# Designing a minibinder for hydroxymethylglutaryl-CoA reductase

The target is hydroxymethylglutaryl-CoA reductase from an Anaerolineae bacterium.

Target sequence, possibly a single domain: MAVPSFLLKKLYIKGSLKNTAQGFELALKNNLAPGSLIGLGPLKIDETEYPPSAVTMVTPQGEFKGDQVSSKSPLTFAMNTEVKIRVQGEPISEGTHHIVFSVLTREVGRIEFDLTDNLTP

Starting binder: NEEEEEDEEEQRKFKKYLKRYIKKEYAGMKEAREILRLALRIVNGGEFDEEDLEDFDNVEDLDEEELELMQRYMIFLETLASVTLKQIRALQ

Folding the sequences together gives this model.
Amino acid sequence: MAVPSFLLKKLYIKGSLKNTAQGFELALKNNLAPGSLIGLGPLKIDETEYPPSAVTMVTPQGEFKGDQVSSKSPLTFAMNTEVKIRVQGEPISEGTHHIVFSVLTREVGRIEFDLTDNLTP
Amino acid sequence: NEEEEEDEEEQRKFKKYLKRYIKKEYAGMKEAREILRLALRIVNGGEFDEEDLEDFDNVEDLDEEELELMQRYMIFLETLASVTLKQIRALQ
Repeated sequence: MAVPSFLLKKLYIKGSLKNTAQGFELALKNNLAPGSLIGLGPLKIDETEYPPSAVTMVTPQGEFKGDQVSSKSPLTFAMNTEVKIRVQGEPISEGTHHIVFSVLTREVGRIEFDLTDNLTP
Repeated sequence: NEEEEEDEEEQRKFKKYLKRYIKKEYAGMKEAREILRLALRIVNGGEFDEEDLEDFDNVEDLDEEELELMQRYMIFLETLASVTLKQIRALQ
């Protein structure tokens, strides 16, 4: 693994998991190093996988669908910026959830990390 | 719990690799200690512990297994060091 898991977990904004009208959302903040995302893997919540096509990333530069992120159309994740991840799907139940991220970066290749967060009303 | 203890151990080991990397790759540079200070602040989540710098001159040698693990992090270690060096020089 090219980046320690304990650091990757710090990207996640604890408490950001919440339901929306079209599904749910959560957020990351880049407090580590500049990155170029050139692909998204599926997002996993508990036993459910969400394909990149169900994901919209809301960034300071605009909104981008997860399946449109590629080496030809990279998404810059600058230092100290926040990205909101909107997921189209069923609402998430209250309580603790296990979240798994998988992304391909130009700088360090594929990174994968997991964590837990609690969804509160 | 078990996961928190594993994360703390991983962090402790990564700090050792970072100190070793900077001591070797930035040897003789006047900025070396400040590079380490800023990089450790990132690793610690924005906080800095002065004790982290106290053993910089006496960083232990890495065994063969540790060297392999440090090599897996080399691109990230270089990125972290170069970002902090750029920040230091921008303030000068």

All structures and binding effects described here are computed, and none has been tested by experiment.

## Trial 1: Q11F/F76L

The starting design is the first reference. Its Q11, in helix 1, rests against target F6, while F76, in helix 4, contacts target V3, P4 and L7. The variant is predicted to bind much worse, and no reliable complex emerges. Leucine may cover this hydrophobic patch less fully than an aromatic ring, although Q11F could also be responsible.

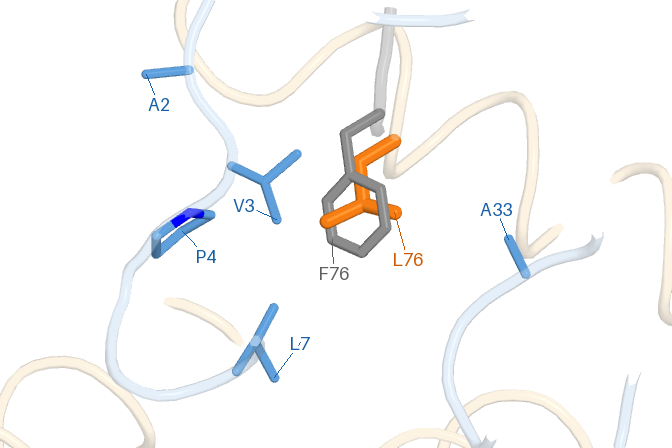
Binder mutation F76L near target V3, P4 and L7, with the old side chain in gray, the new one in orange and target residues in blue. The close-ups each come from a single predicted structure, whose polar contacts are dashed; only those that persist from model to model count as bonds in the text.

## Trial 2: E10Q/F14L

In binder helix 1, E10 lies against target P4, S5 and F6 and hydrogen-bonds to the backbone of the latter two. F14 touches target P4, F6 and L7. The predicted effect is strongly negative. Both new side chains reach only F6, and the binder shifts, separating its V43 from target F6 and its I75 from target V108. A carboxylate suits the free backbone NH groups at the start of a helix, so neutral glutamine may be a poorer anchor. Leucine also offers less surface than phenylalanine.

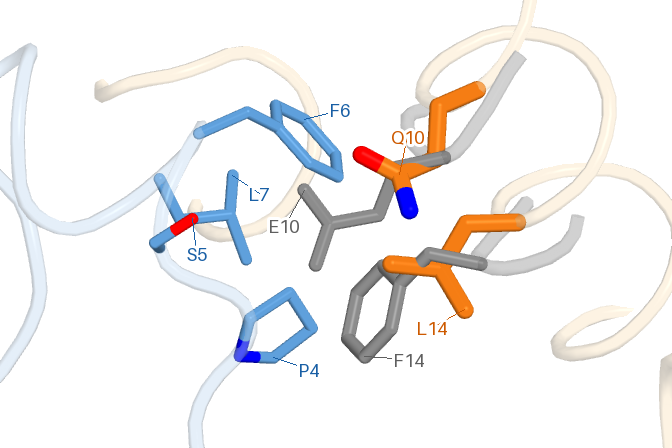
E10Q/F14L beside target P4, S5, F6 and L7.

## Trial 3: Y73D/I75K/F76I

These mutations lie in binder helix 4, where Y73 covers target A2, V3 and P4, I75 meets V108, and F76 covers V3, P4 and L7. Together they are predicted to weaken binding greatly. D73 retains only P4, K75 meets M1 instead of V108, and I76 just grazes P4 and L7. Binder E10 also loses its P4 contact and backbone hydrogen bonds. Removing both rings and adding charges probably leaves a poor match for this nonpolar surface.

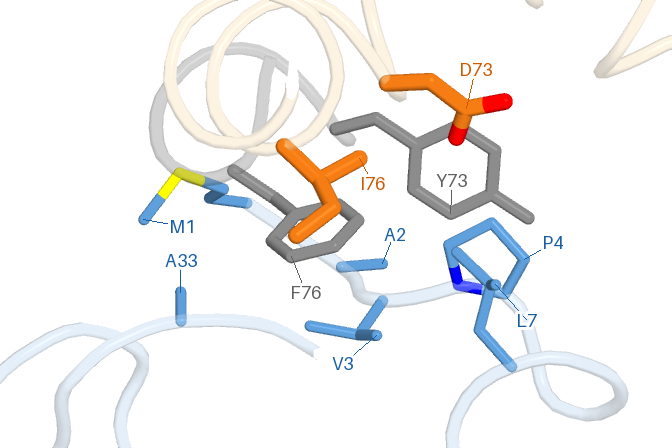
Y73D and F76I near target A2, V3, P4 and L7.

## Trial 4: D7I/I42R/Y73Q

Binder D7 touches target F6 and forms a salt bridge with K9. I42, in helix 2, contacts target L32, and Y73 lies over A2, V3 and P4. Predicted binding is far worse, with no dependable placement of the binder. Each mutation plausibly contributes, since isoleucine cannot form the salt bridge, while arginine and glutamine bring polar groups to hydrophobic partners.

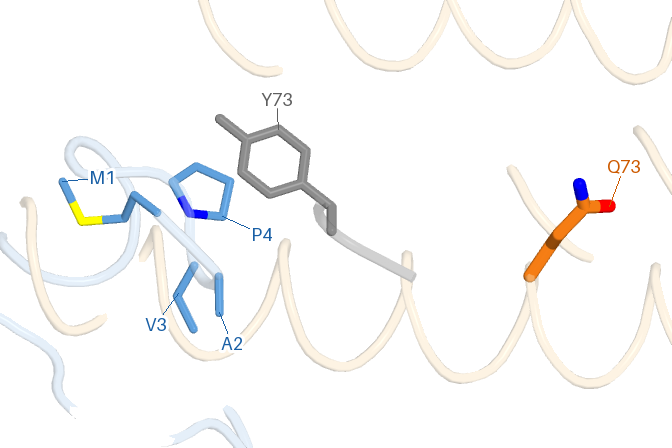
Y73Q near target A2, V3 and P4, with the variant superimposed on the reference pose.

## Trial 5: A27G/I75A

A27 sits in a binder loop without lasting target contact, whereas I75 touches target V108. The pair has a large negative predicted effect, and the binding mode becomes uncertain. Glycine may loosen the loop and alanine shortens a contacting side chain, but this trial cannot separate their effects.

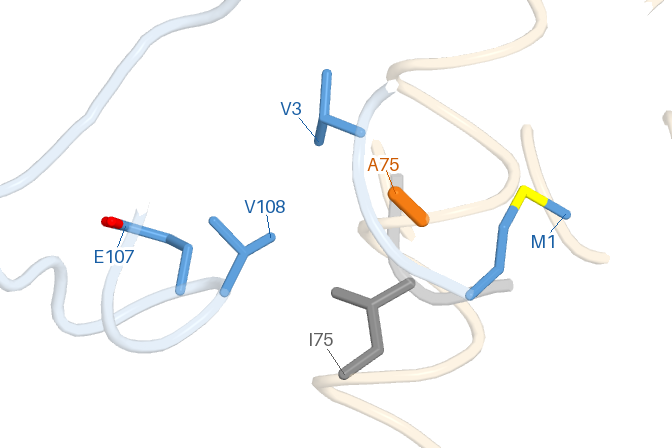
I75A near target E107 and V108.

## Trial 6: E3P/Y73F/F76M

Binder E3 forms a salt bridge with target K9, and the Y73 and F76 rings share the patch formed by target A2, V3, P4 and L7. This variant is predicted to bind much worse. P3 makes no persistent contact, F73 keeps only P4, and M76 keeps V3 and P4 but misses L7. Hydrophobicity alone may be insufficient here, though the lost salt bridge complicates that reading.

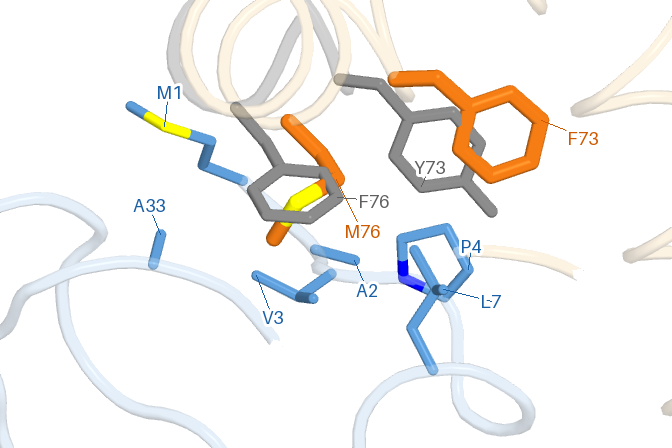
Y73F/F76M beside target A2, V3, P4 and L7.

## Trial 7: Q11F/F76W

Binder Q11, against target F6, again becomes phenylalanine, while F76, against V3, P4 and L7, gains a larger ring. The change is predicted to weaken binding sharply and yields no trustworthy complex. Tryptophan may be too bulky, but Q11F is shared with trial 1 and could explain both results.

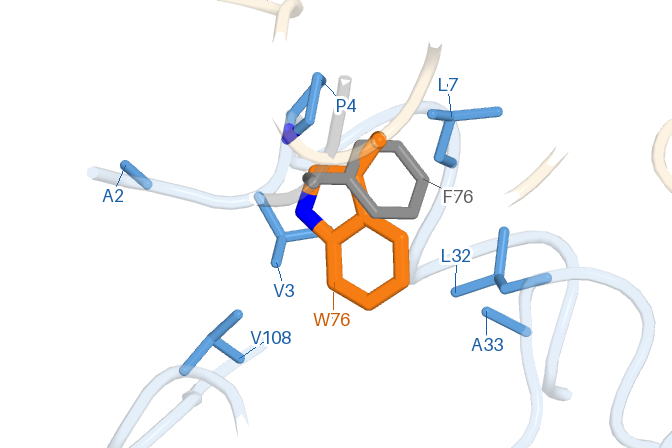
F76W near target V3, P4, L7 and L32.

## Trial 8: Q11K/E78R

Binder Q11 contacts target F6, while E78, in helix 4, has no regular partner on the target. The predicted effect is positive, and this variant becomes the reference. K11 still lies against F6, probably through its aliphatic stem, although its charge comes close to the like charge of target K10. R78 makes no lasting contact. The contacts do not explain the gain, and neither mutation can be credited alone.

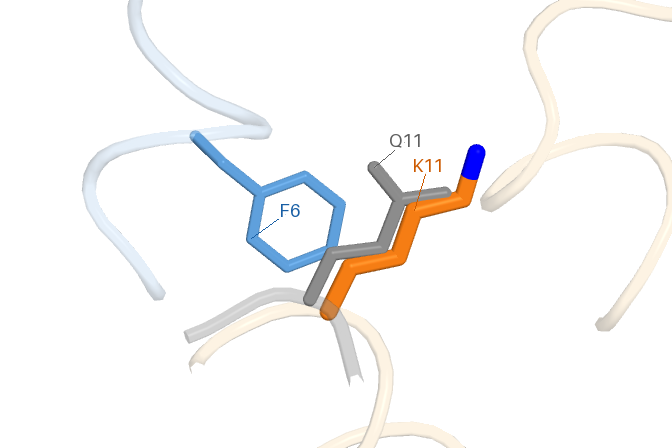
Q11K beside target F6.

## Trial 9: K11Y/F76H

Binder K11 touches target F6 near K10, and F76 contacts V3, P4 and L7. The variant is predicted to bind far worse than the new reference, without a well-defined pose. Histidine is smaller and more polar than phenylalanine, which may suit the patch poorly. However, every aromatic tried at position 11 has accompanied a mutation of F76, so the causes remain entangled.

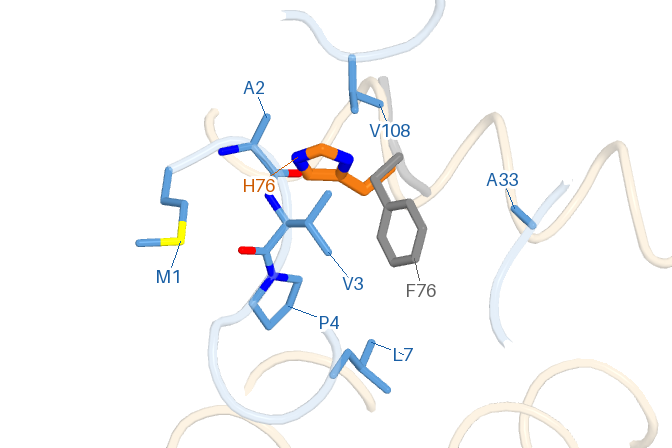
F76H near target V3, P4 and L7, with the variant superimposed on the reference pose.

## Trial 10: D7T/E10I/Y73A

Binder D7 pairs with target K9 and touches F6, E10 hydrogen-bonds to the S5 and F6 backbone, and Y73 covers A2, V3 and P4. The predicted effect is strongly negative, and the binder cannot be placed reliably. Losing both carboxylates and the ring probably removes polar anchoring and nonpolar packing at once.

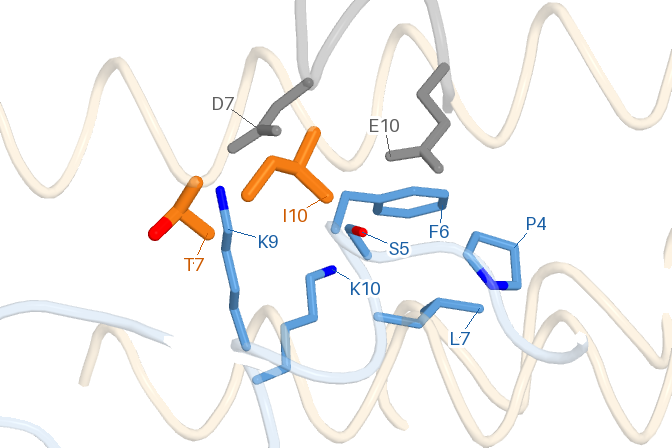
D7T and E10I near target S5, F6 and K9, with the variant overlaid on the reference pose.

## Trial 11: L38R/I75A

L38, in binder helix 2, has no sustained target contact, and I75 touches target V108. These mutations are predicted to strengthen binding, and both join the reference. R38 stays out of contact, A75 still meets V108, and binder F76 now reaches V108 too. The smaller alanine may let the neighboring ring settle closer, though L38R could account for the gain. Since I75A is tolerated here, suspicion for trial 5 shifts toward A27G.

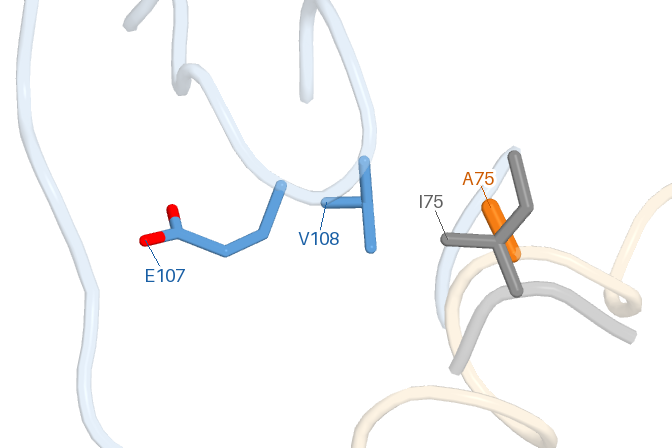
I75A beside target E107 and V108.

## Trial 12: I42P/L69F/F76E

Binder I42 contacts target L32, L69 in helix 4 has no stable target partner, and F76 now spans V3, P4, L7 and V108. The variant is predicted to bind much worse, and no convincing complex forms. Proline may distort helix 2, while glutamate would place a charge against a hydrophobic surface.

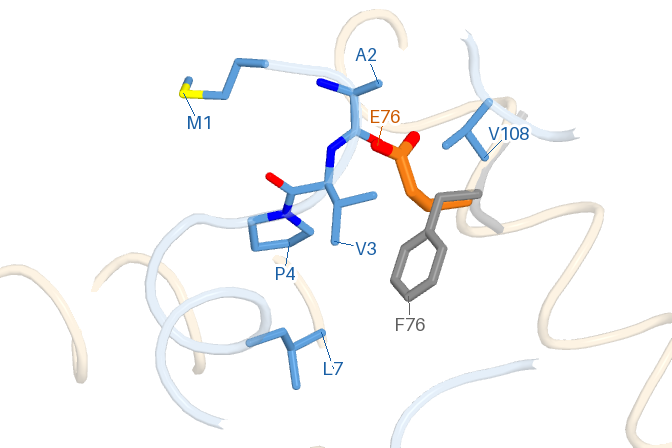
F76E near target V3, P4, L7 and V108, with the variant overlaid on the reference pose.

## Trial 13: E3M/M29G

Binder E3 supplies a salt bridge to target K9, while M29 occupies a loop without persistent target contact. The predicted effect is negative. Neither new residue engages the target consistently. The missing charge pair is a likely cause, although glycine may also make the loop more flexible.

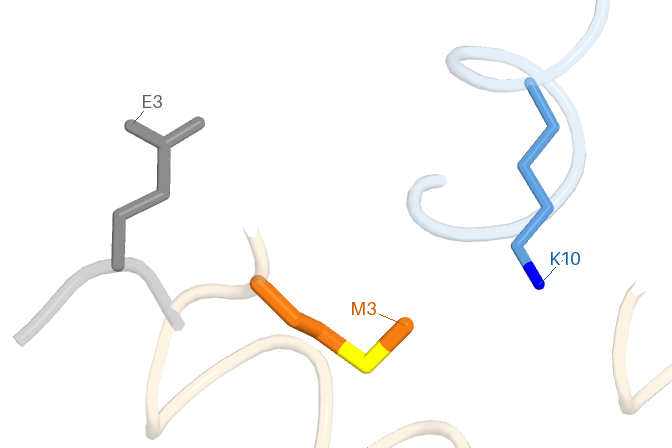
E3M near target K10, with the earlier binder superimposed on the new pose.

## Trial 14: A27G/D55L

Neither A27, in a binder loop, nor D55, in helix 3, regularly touches the target. Mutating them is predicted to weaken binding greatly and leaves the pose unresolved. Interface contacts offer no explanation. A27G appears in both this trial and trial 5, suggesting that alanine supports the binder's fold, although it is never changed alone.

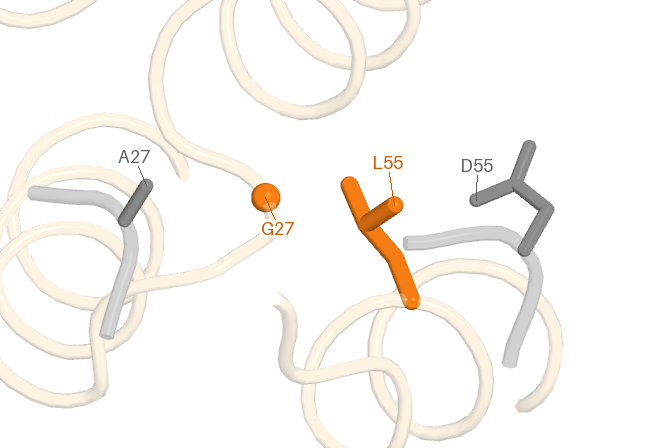
A27G/D55L superimposed on the reference pose, with no target residue close enough to be drawn.

## Trial 15: F14W/I42F

Binder F14 contacts target P4, F6 and L7, and I42 contacts L32. With both enlarged, predicted binding is far worse. Yet W14 keeps the same partners, and F42 adds target L7 and N31, along with a backbone hydrogen bond to K10. Elsewhere, binder K11 moves away from target K10, and F76 loses V108. The extra bulk may disturb how the helices sit, so additional contacts need not mean a better fit.

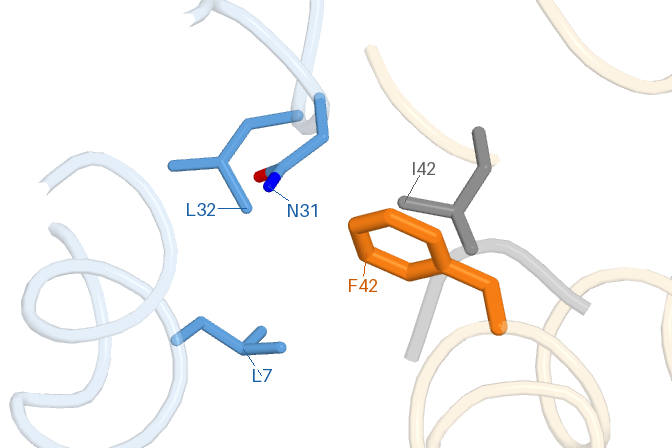
I42F beside target L7, N31 and L32.

## Trial 16: E10H/N44V

Binder E10 contacts target P4, S5 and F6 and accepts backbone hydrogen bonds, whereas N44, in helix 2, only brushes target K10. The predicted effect is strongly negative. H10 retains only F6 and loses those bonds, while V44 remains marginal. Binder I42 gains a backbone hydrogen bond to target K10, and K11 moves clear of that lysine, but these changes evidently do not compensate. As with glutamine and isoleucine at position 10, the missing carboxylate is a likely culprit.

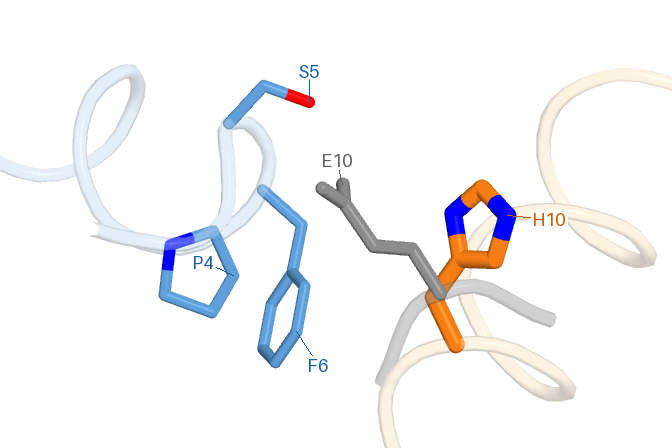
E10H beside target P4, S5 and F6.

## Trial 17: E3Y/N44H

Binder E3 pairs with target K9, and N44 grazes target K10. The variant is predicted to bind worse. Y3 finds no lasting partner, and H44 scarcely reaches K10. Binder V43 gains target L7 and K11 leaves the vicinity of target K10, but D7 loses F6 and F76 loses V108. Proline, methionine and tyrosine at position 3 all forfeit the salt bridge, which suggests that it matters.

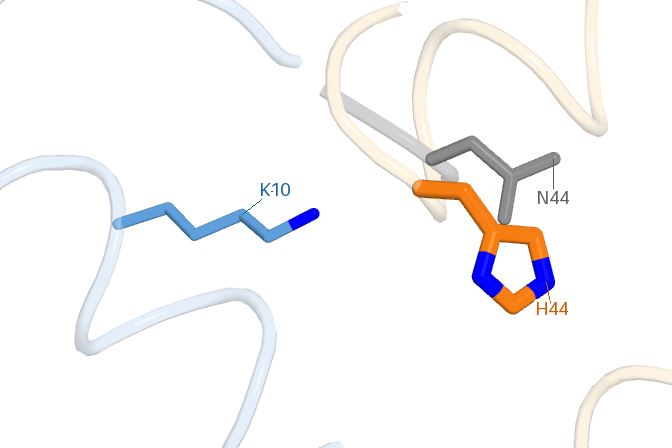
N44H near target K10.

## Trial 18: R41I/E47K/V83S

Binder R41, in helix 2, and E47, in a loop, lack consistent target contacts, while V83, in helix 4, touches target P34. The combination is predicted to strengthen binding and becomes the reference. I41 and K47 remain out of contact, S83 keeps P34, and binder T79 now meets target E107. A smaller residue at 83 may let helix 4 approach more closely, but the individual contributions are unknown.

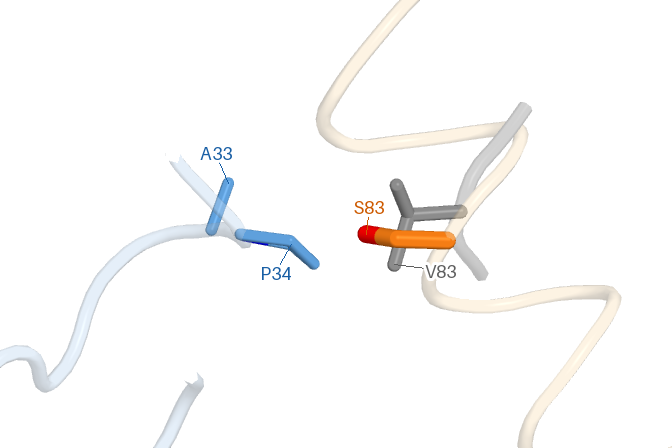
V83S beside target A33 and P34.

## The final design

The best design comes from trial 18 and carries Q11K/L38R/R41I/E47K/I75A/E78R/V83S. It is predicted to bind much better than the starting design, and its interface is modeled with confidence.

Final binder: NEEEEEDEEEKRKFKKYLKRYIKKEYAGMKEAREILRRALIIVNGGKFDEEDLEDFDNVEDLDEEELELMQRYMAFLRTLASSTLKQIRALQ

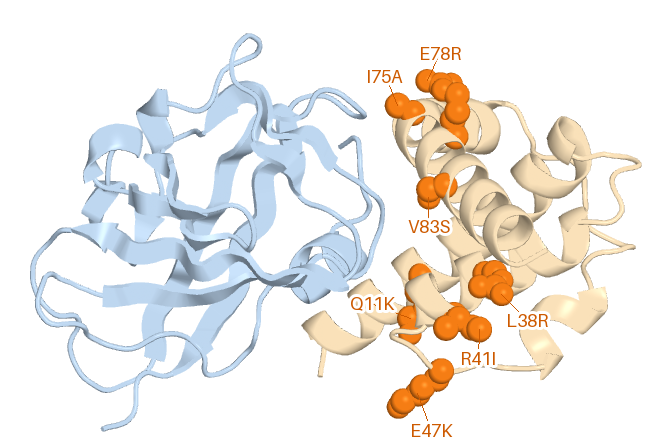
The final complex, with the target in pale blue, the binder in pale orange and side chains that differ from the start as orange spheres.

## What the target wants from a binder

The predictions favor an interface built around the target's N-terminal segment. Its hydrophobic residues suit binder F14 against P4 and L7, Y73 against A2, V3 and P4, and F76 against V3, P4, L7 and V108. Aliphatic I42 and V43 add packing on target L32 and F6, and V43 forms a backbone hydrogen bond with target K10.

Acidic side chains are favored along binder helix 1, with E3 and D7 pairing with target K9 and E10 accepting hydrogen bonds from the S5 and F6 backbone. Lysine is accommodated at binder position 11, against target F6. Small residues suffice at 75 and 83, facing target V108 and P34, while binder T79 meets target E107.

The predictions disfavor removing those carboxylates, replacing the three aromatic residues even with similar ones, putting a bulky, charged or helix-breaking residue at 42, and introducing glycine at 27. Because every trial combines mutations, these preferences are inferred from patterns across variants.